Target, DUF5615 domain-containing protein: MPHTVYLDDCSDDNLLIARIKQAGHDVISPRGIGTAGIDDRDHLEYAARHRLVLLTHNPQDFIDLHELWKMHERQHSGILLVYRDNNPSKDMTAADIVEALEKLLASGLPIENTVNTLNHWR

Starting nanobody, numbered sequentially along its chain: QVKLEESGGGLVQAGRSLRLSCAASEHTFSTYTMGWFRQAPGKERESVAVIYASSGRISYADSVKGRFTISRDNAKKTLYLQMNSLKPEDTAVYYCAAASVSYNLGASWGQGTQVTVSS

The two are predicted to dock like this:
């Protein structure tokens, strides 16, 4: 089943969007659907309601939300984390992110209701 | 899974305080996100206060912020809820909950303890 990726505000980047599309996945940006600037909670709620896999460069807030959602017995379609060191030579490029995403998908591991750190899939 | 047992509930006059305790099993207490939830008659269960394992951050429901304080004692494997300036609207069954940070099955819950606040 194809996956549709939902980007949060910090991940809403034209190059990343283009690379995800080139890899054969659908992608939704907050700017494209009018959710730009909403709280992280609302991004996750939107993604879960529409069965979208959320990708973020703001890992801790979405980890906290995931933990809270487990206590509320709420489900989501998956969260993908990208950590940044504020160092362009170390940070994942759009191409690196898509390559890591493809490796994760090829692994056969379940994505729904999980949190995966793409940096570990480089 | 962790086993949880709440205590400290009871009948109390408005304006007074109670402290709830939640004793956890001897397993890896500090690795769990833990929280207090409550359910009033005819209402859905709501979160009151949560300590997140990964971040160490604490969140409170708006209705209790400034009046309630969540804390944990890892040595005693106990979670606390200090409830000050209690209001009749705080009347509910209070539950302790714990969830591992890893994705898997749902949270572990205690049996609940009744808190009743009279005017």
């Amino acid at each position: 089943m194809p996956h549709t990726v939902y980007l949060d505000d910090c991940s809403d980047d034209n190059l990343l969007i283009a690379r995800i599309k080139q890899a054969g996945h659908d992608v939704i940006s907050p700017r494209g659907i009018g959710t730009a600037g909403i709280d992280d909670r609302d991004h996750l709620e939107y993604a879960a309601r529409h069965r979208l896999v959320l990708l973020t460069h703001n890992p801790q807030d979405f980890i906290d939300l995931h933990e809270l959602w487990k206590m509320h017995e709420r489900q989501h379609s998956g969260i993908l984390l990208v950590y940044r060191d504020n160092n362009p030579s170390k940070d994942m490029t759009a191409a690196d992110i898509v390559e890591a995403l493809e490796k994760l998908l090829a692994s056969g591991l379940p994505i729904e209701n999980t949190v995966n750190t793409l940096n570990h899939w480089r | 899974q962790v086993k949880l047992e709440e205590s400290g509930g009871g009948l109390v006059q408005a304006g007074r305080s109670l402290r709830l305790s939640c004793a956890a099993s001897e397993h890896t207490f500090s690795t769990y996100t833990m929280g207090w939830f409550r359910q009033a008659p005819g209402k859905e269960r709501e979160s009151v206060a949560v300590i997140y394992a990964s971040s160490g951050r604490i969140s409170y429901a708006d209705s209790v912020k400034g009046r309630f304080t969540i804390s944990r004692d890892n040595a005693k494997k106990t979670l606390y809820l200090q409830m000050n300036s209690l209001k009749p609207e705080d009347t509910a069954v209070y539950y302790c909950a714990a969830a591992s940070v890893s994705y898997n099955l749902g949270a572990s819950w205690g049996q609940g303890t009744q808190v009743t606040v009279s005017s």

All structures and effects on binding reported here were computed, not measured.

## Design 1: S54D

S54D replaced a CDR2 serine that hydrogen-bonded to target E67. When it came to this edit, predicted binding got much worse, and the starting nanobody remained the current lead. No reliable binding mode emerged, probably because the new carboxylate was repelled by the acidic target helix carrying D64 and E67.

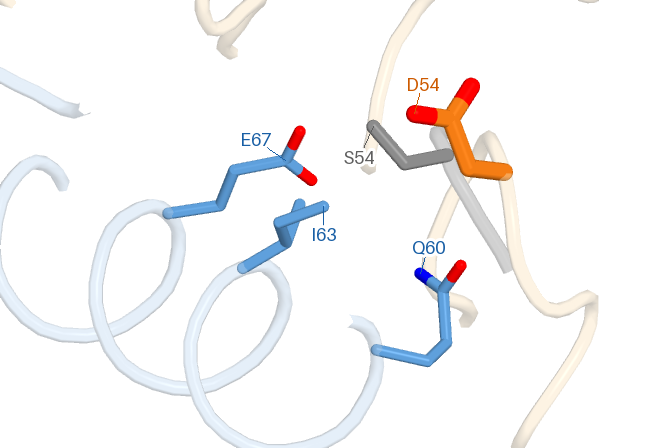
S54D, with the old side chain in gray, the new one in orange, and target Q60, I63 and E67 in blue. Here and below, any dashes link polar atoms that lie close in one sampled model; the description keeps to bonds found in a majority of the models.

## Design 2: Y52S

Y52S removed a CDR2 aromatic ring that lay against target D64 and L68. The edit sharply weakened predicted affinity and was dropped. The binder could not be placed with confidence; serine was likely too small to cover the helix surface beneath the ring.

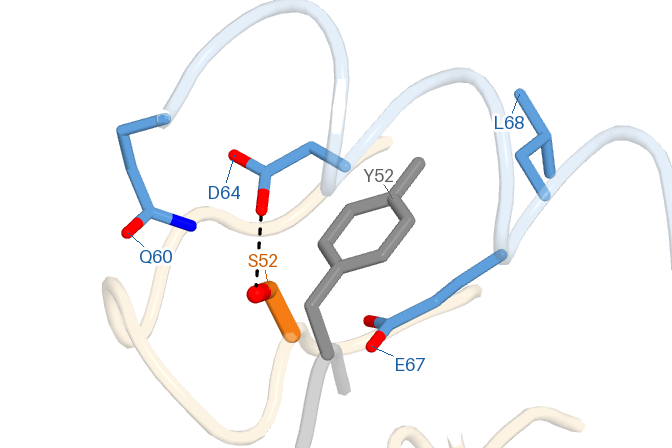
Y52S with target Q60, D64, E67 and L68.

## Design 3: M34F and S102E

M34F enlarged a CDR1 residue that grazed target M71, while S102E added a charge at a CDR3 position with no consistent target contact. With these edits, the binder was expected to bind less avidly, and neither was kept. Its placement was uncertain, and the sparse original contacts did not explain the loss.

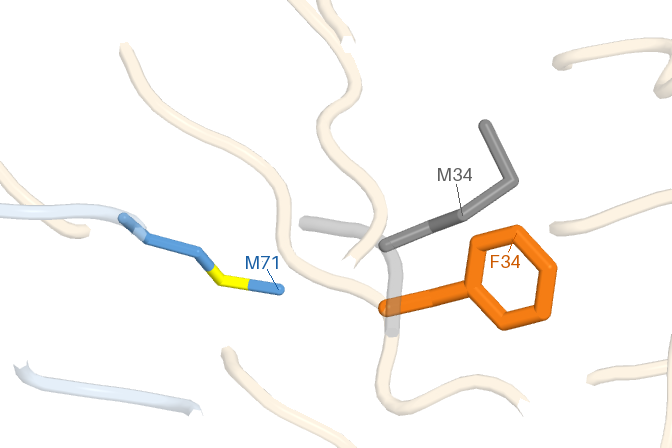
M34F with target M71.

## Design 4: Y52F and V101T

Y52F removed the hydroxyl from the ring resting on target D64 and L68, and V101T added polarity to a CDR3 side chain that leaned on target E67. Modelled binding got worse, leaving the current lead unchanged. No dependable complex was obtained. Losing nonpolar surface at binder position 101 may have been costly, but the edits were not tested separately.

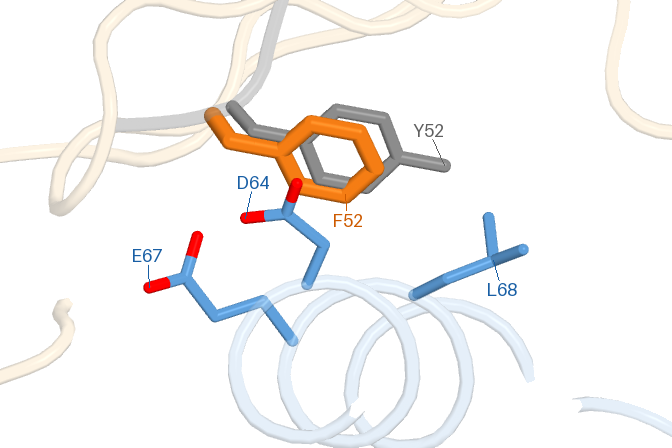
Y52F with target D64, E67 and L68.

## Design 5: A97Y and Y103F

A97Y and Y103F altered CDR3 residues in marginal contact with target M71 and K70, respectively. The pair greatly reduced predicted affinity and was discarded. The binder found no clear orientation. A tyrosine in place of the small alanine could have crowded the interface, although the loss of the hydroxyl at binder position 103 may also have mattered.

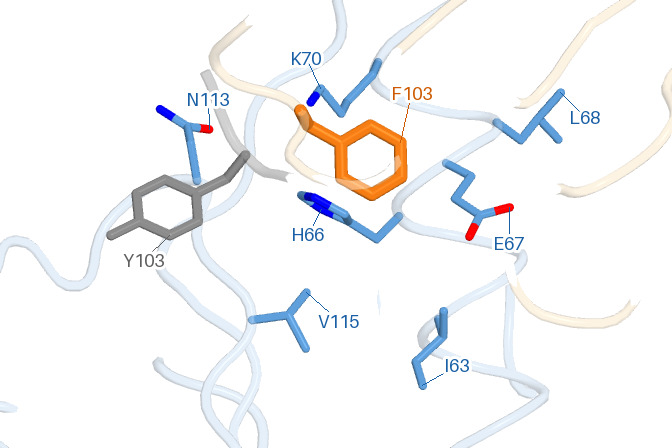
Y103F in superimposed designs, with target residues including H66, E67, K70 and V115.

## Design 6: Y52D

Y52D exchanged the ring covering target D64 and L68 for a short acidic side chain. With this edit, the binder was predicted to bind far less avidly, so tyrosine stayed. No trustworthy pose resulted. Aspartate presumably gave up the same packing as serine had, while also bringing a like charge toward target D64.

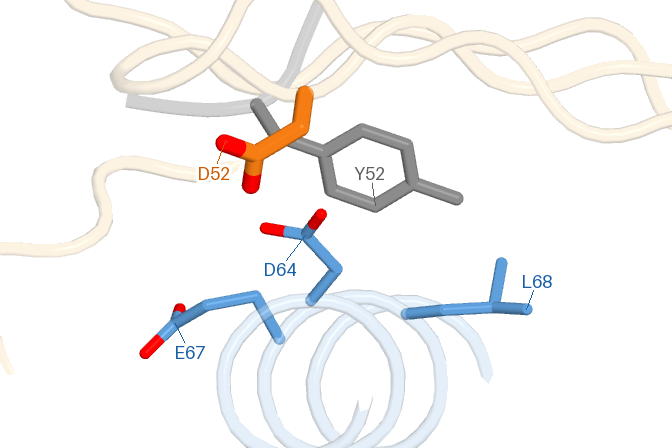
Y52D with target D64, E67 and L68.

## Design 7: S55T and Y103E

S55T added a methyl group to a CDR2 serine that touched target Q60 and hydrogen-bonded to D64. Y103E replaced the tyrosine that brushed target K70. For this pair, predicted binding got much better, and the design became the current lead.

Binder T55 packed against target Q60, D61 and D64, with side-chain and backbone hydrogen bonds to D64, and binder E103 formed a backbone hydrogen bond to target K70. Nearby, binder S54 traded a hydrogen bond to target E67 for backbone bonds to Q60 and D64, and binder R57 lost its salt bridge to target D64. Threonine may have seated CDR2 more snugly, and glutamate may have suited the lysine's positive charge, but neither edit could be credited alone.

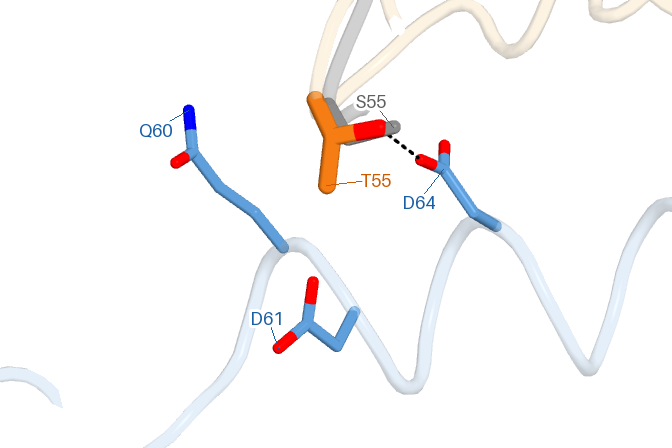
S55T in superimposed designs, with target Q60, D61 and D64.

## Design 8: T33E and S54P

T33E changed a CDR1 threonine that hydrogen-bonded to target E67 and contacted M71. S54P changed the serine that lay against target Q60 and I63 and made backbone hydrogen bonds to Q60 and D64. Together they severely weakened computed affinity and were not retained. The complex was poorly defined. Glutamate could have repelled target E67, while proline, which lacks an amide hydrogen and restricts the backbone, could have disrupted the loop's hydrogen bonding.

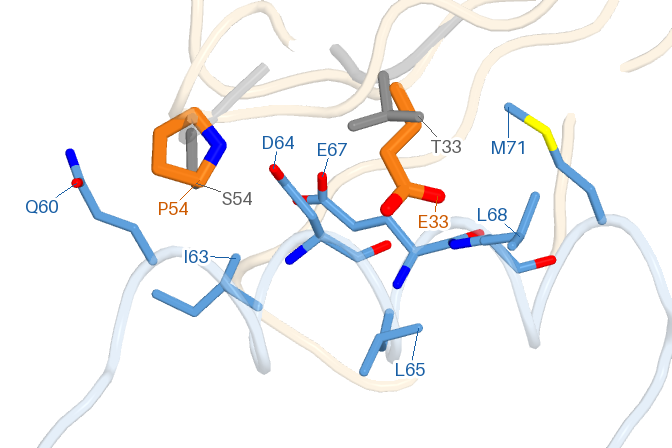
T33E and S54P in superimposed designs, with target residues including Q60, I63, D64, E67 and M71.

## Design 9: Y52F and L105Q

Y52F again trimmed the ring lying on target D64 and L68, this time alongside L105Q, at a CDR3 position with a backbone hydrogen bond to target K70. With these edits, the binder was expected to bind more avidly, and both entered the current lead. Binder F52 and Q105 kept their predecessors' contacts, which therefore did not explain the gain. The preserved packing did suggest that the ring could do its job without a hydroxyl.

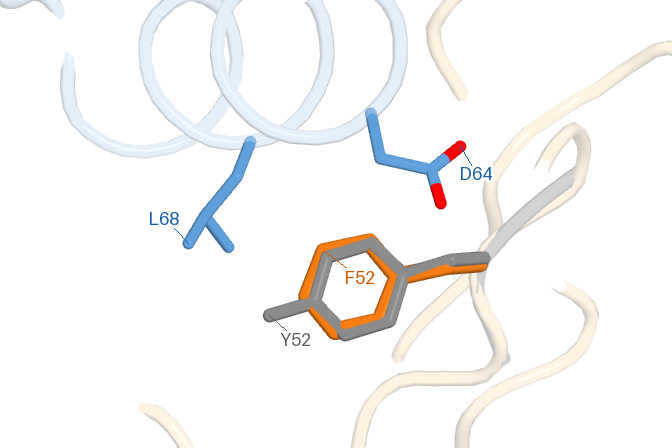
Y52F with target D64 and L68.

## Design 10: F52V and G56P

F52V shortened the side chain covering target D64 and L68, and G56P replaced a CDR2 glycine that only skimmed target D64. Here, modelled binding got far worse, and the current lead stood. No convincing arrangement was found. Valine may have lacked the ring's reach, proline may have distorted the turn, or both.

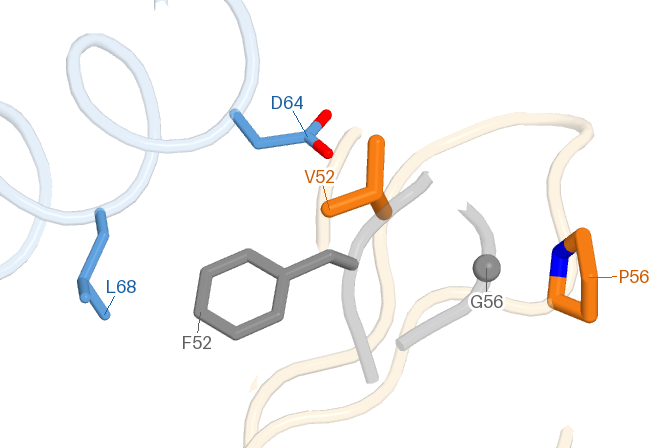
F52V and G56P with target D64 and L68.

## Design 11: T33I and S100G

T33I removed the hydroxyl from a residue hydrogen-bonded to target E67, and S100G replaced a CDR3 serine with a backbone hydrogen bond to target K70. The combination strongly reduced predicted affinity and was set aside. The binding geometry was unresolved. Isoleucine, like glutamate before it, could not donate a side-chain hydrogen bond to target E67, which may have contributed; glycine may also have loosened CDR3.

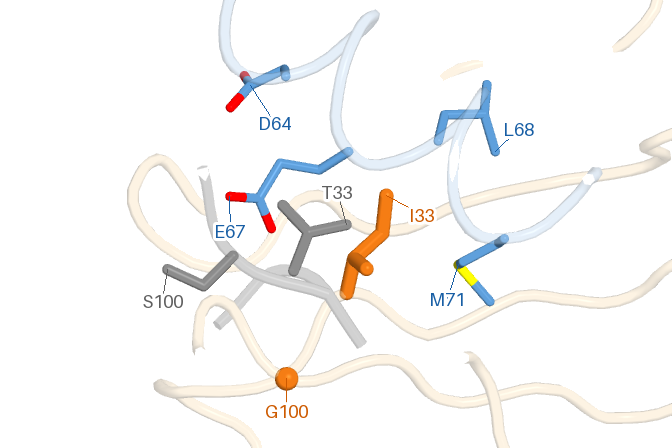
T33I and S100G with target D64, E67, L68 and M71.

## Design 12: T31S and Q105R

T31S altered a CDR1 residue at the fringe of target E67, and Q105R altered one with a backbone hydrogen bond to target K70. With this pair, the binder was predicted to bind about as before, and the current lead was kept. Both contacts persisted. The tolerance was consistent with binder position 31 being peripheral and the bond at position 105 depending little on the side chain.

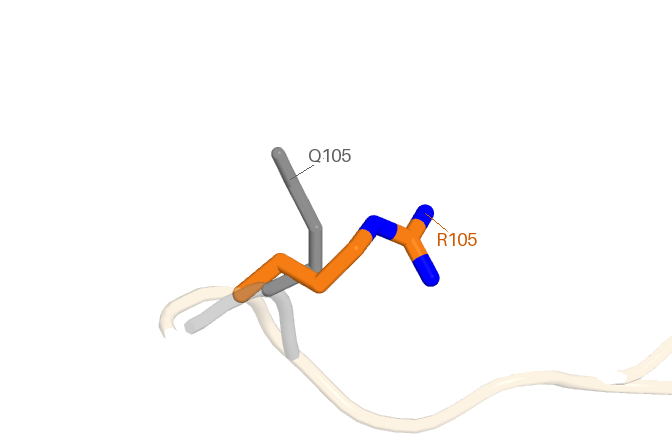
Q105R, with no target residue near enough to be drawn.

## Design 13: V101I and E103Y

V101I enlarged a valine that by then nestled among target I63, H66, E67 and V115, with a backbone hydrogen bond to E67. E103Y restored the original tyrosine at a position backbone-bonded to target K70. In this case, predicted binding got worse, and neither edit was adopted.

Binder I101 touched only target E67, while binder Y103 kept the bond to target K70. CDR2 also shifted, as binder A53 and S54 regained hydrogen bonds to target E67 and S54 lost contact with target Q60. This resembled the starting arrangement, suggesting that valine's fit, glutamate's charge or both had helped hold the newer one.

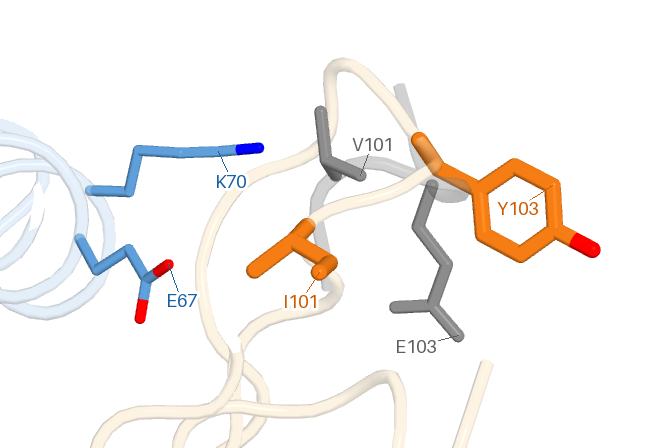
V101I and E103Y in superimposed designs, with target E67 and K70.

## Design 14: A53T

A53T enlarged a CDR2 alanine that lightly touched target D64 and E67. The edit weakened computed affinity and was dropped. Threonine engaged those residues no more closely, and binder V50 lost its packing against target L68. The branched side chain may have nudged the loop without adding a useful contact.

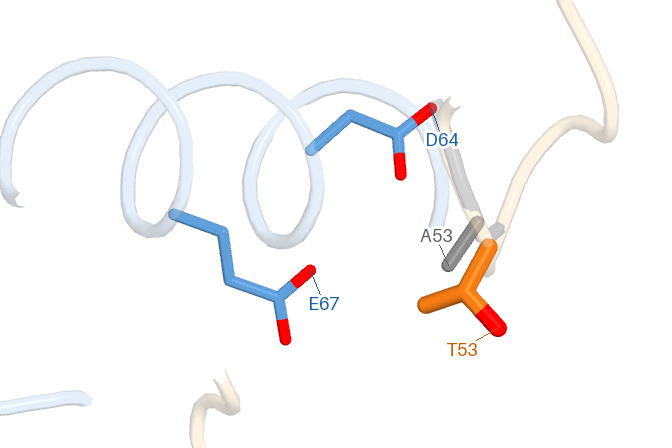
A53T with target D64 and E67.

## Design 15: F52E and V101F

F52E put an acid in place of the ring on target D64 and L68, and V101F put a ring in place of the valine among target I63, H66, E67 and V115. With these edits, the binder was expected to bind much less avidly, and both were rejected.

Binder E52 sat close to the like-charged target D64 and no longer reached L68. Binder F101 lost target H66 but kept valine's other contacts. Binder S54 also lost its backbone bond to target Q60, and binder A107 its packing against target K70. Repulsion and lost packing at binder position 52 were plausible causes, though the bulk of F101 could not be excluded.

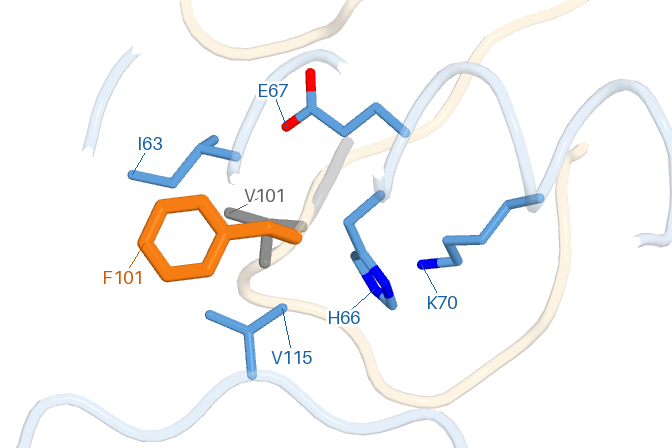
V101F with target I63, H66, E67, K70 and V115.

## Design 16: S54N

S54N replaced the serine that, in the current lead, touched target Q60 and hydrogen-bonded to Q60 and D64. When it came to this edit, predicted binding got better, and the design became the current lead.

Binder N54 packed against target Q60, I63 and D64 and hydrogen-bonded to both D64 and E67, although the backbone bond to Q60 disappeared and binder V50 lost contact with target L68. The longer, neutral amide probably helped by donating hydrogen bonds to the target's carboxylates, which the similarly sized aspartate of design 1 could not do.

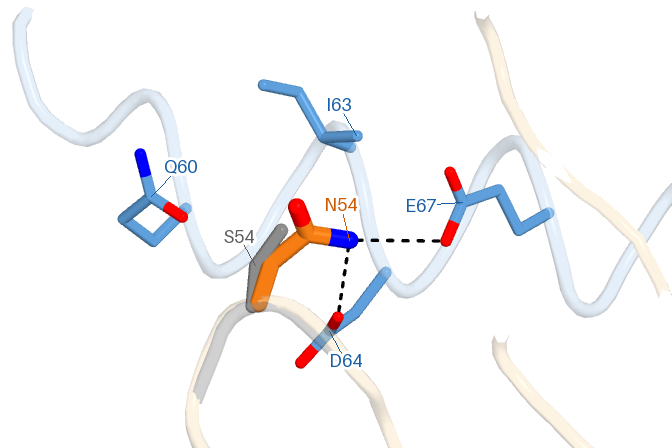
S54N with target Q60, I63, D64 and E67.

## Design 17: F52I and A99G

F52I swapped the ring on target D64 and L68 for a branched aliphatic group. A99G removed the methyl of a CDR3 alanine tucked against target E67, K70 and M71. The pair greatly weakened predicted affinity and was not carried forward. No well-defined complex emerged. Isoleucine may have been a poor substitute for a flat ring, and glycine may have cost both packing and loop rigidity.

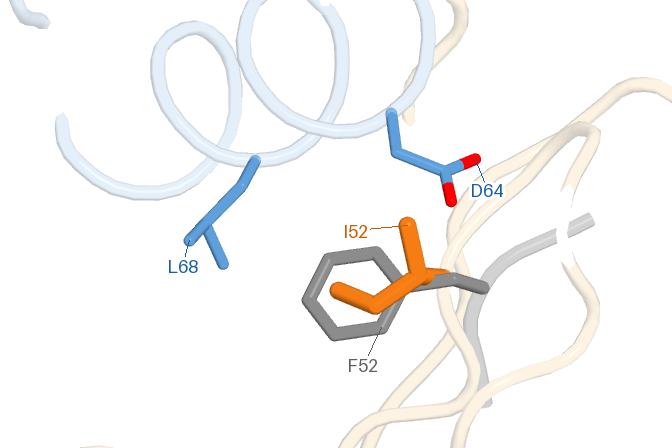
F52I in superimposed designs, with target D64 and L68.

## Design 18: E103D

E103D shortened the acidic residue that made a backbone hydrogen bond to target K70. With this edit, the binder was expected to bind much as before, and the current lead kept glutamate. Aspartate preserved both the bond and the charge, suggesting that the length of the acid mattered little.

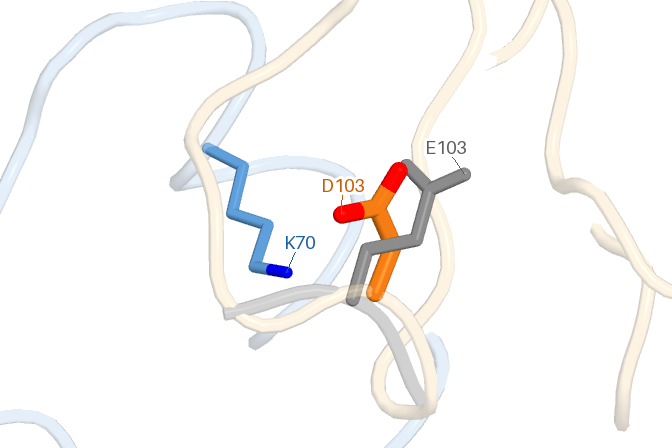
E103D with target K70.

## Final design and target preferences

The best design overall was design 16, which carried Y52F, S54N, S55T, Y103E and L105Q. It was predicted to bind far better than the starting nanobody, and its interface was modelled with confidence.

Final sequence: QVKLEESGGGLVQAGRSLRLSCAASEHTFSTYTMGWFRQAPGKERESVAVIFANTGRISYADSVKGRFTISRDNAKKTLYLQMNSLKPEDTAVYYCAAASVSENQGASWGQGTQVTVSS

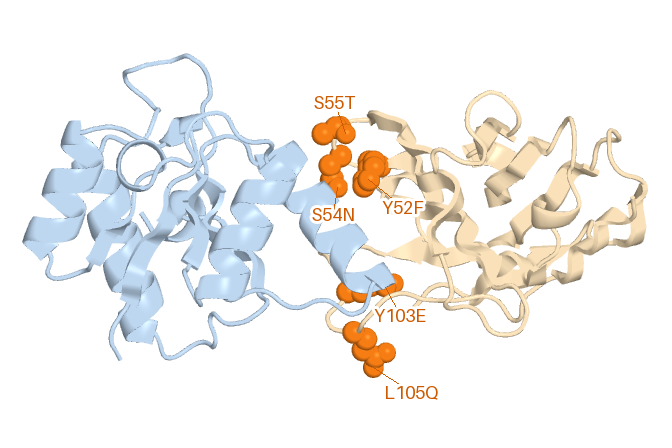
The final complex, with the target in pale blue, the binder in pale orange, and side chains that differ from the start as orange spheres.

Against the acidic helical face formed by target D61, D64 and E67, the predictions favored neutral hydrogen-bond donors: threonine at binder positions 33 and 55 and asparagine at 54, supported by a salt bridge from binder R57 to target D61. They also favored an aromatic ring at binder position 52 to cover target D64 and L68, with a small alanine beside it at 53.

In CDR3, the favored design used compact nonpolar side chains, with binder V101 against target I63, H66, E67 and V115, and binder A97, A99 and A107 joining framework F37 and W109 around target M71. Binder positions 100, 103 and 105 held target K70 through backbone hydrogen bonds; either acid was accepted at binder position 103, and glutamine or arginine at 105.

The predictions most directly disfavored aspartate at binder positions 52 and 54, loss of the ring at 52, and the bulkier threonine at 53. Evidence from paired edits alone also argued against proline in CDR2, glycine at 99 or 100, a large residue at 97, and replacing binder T33 or V101.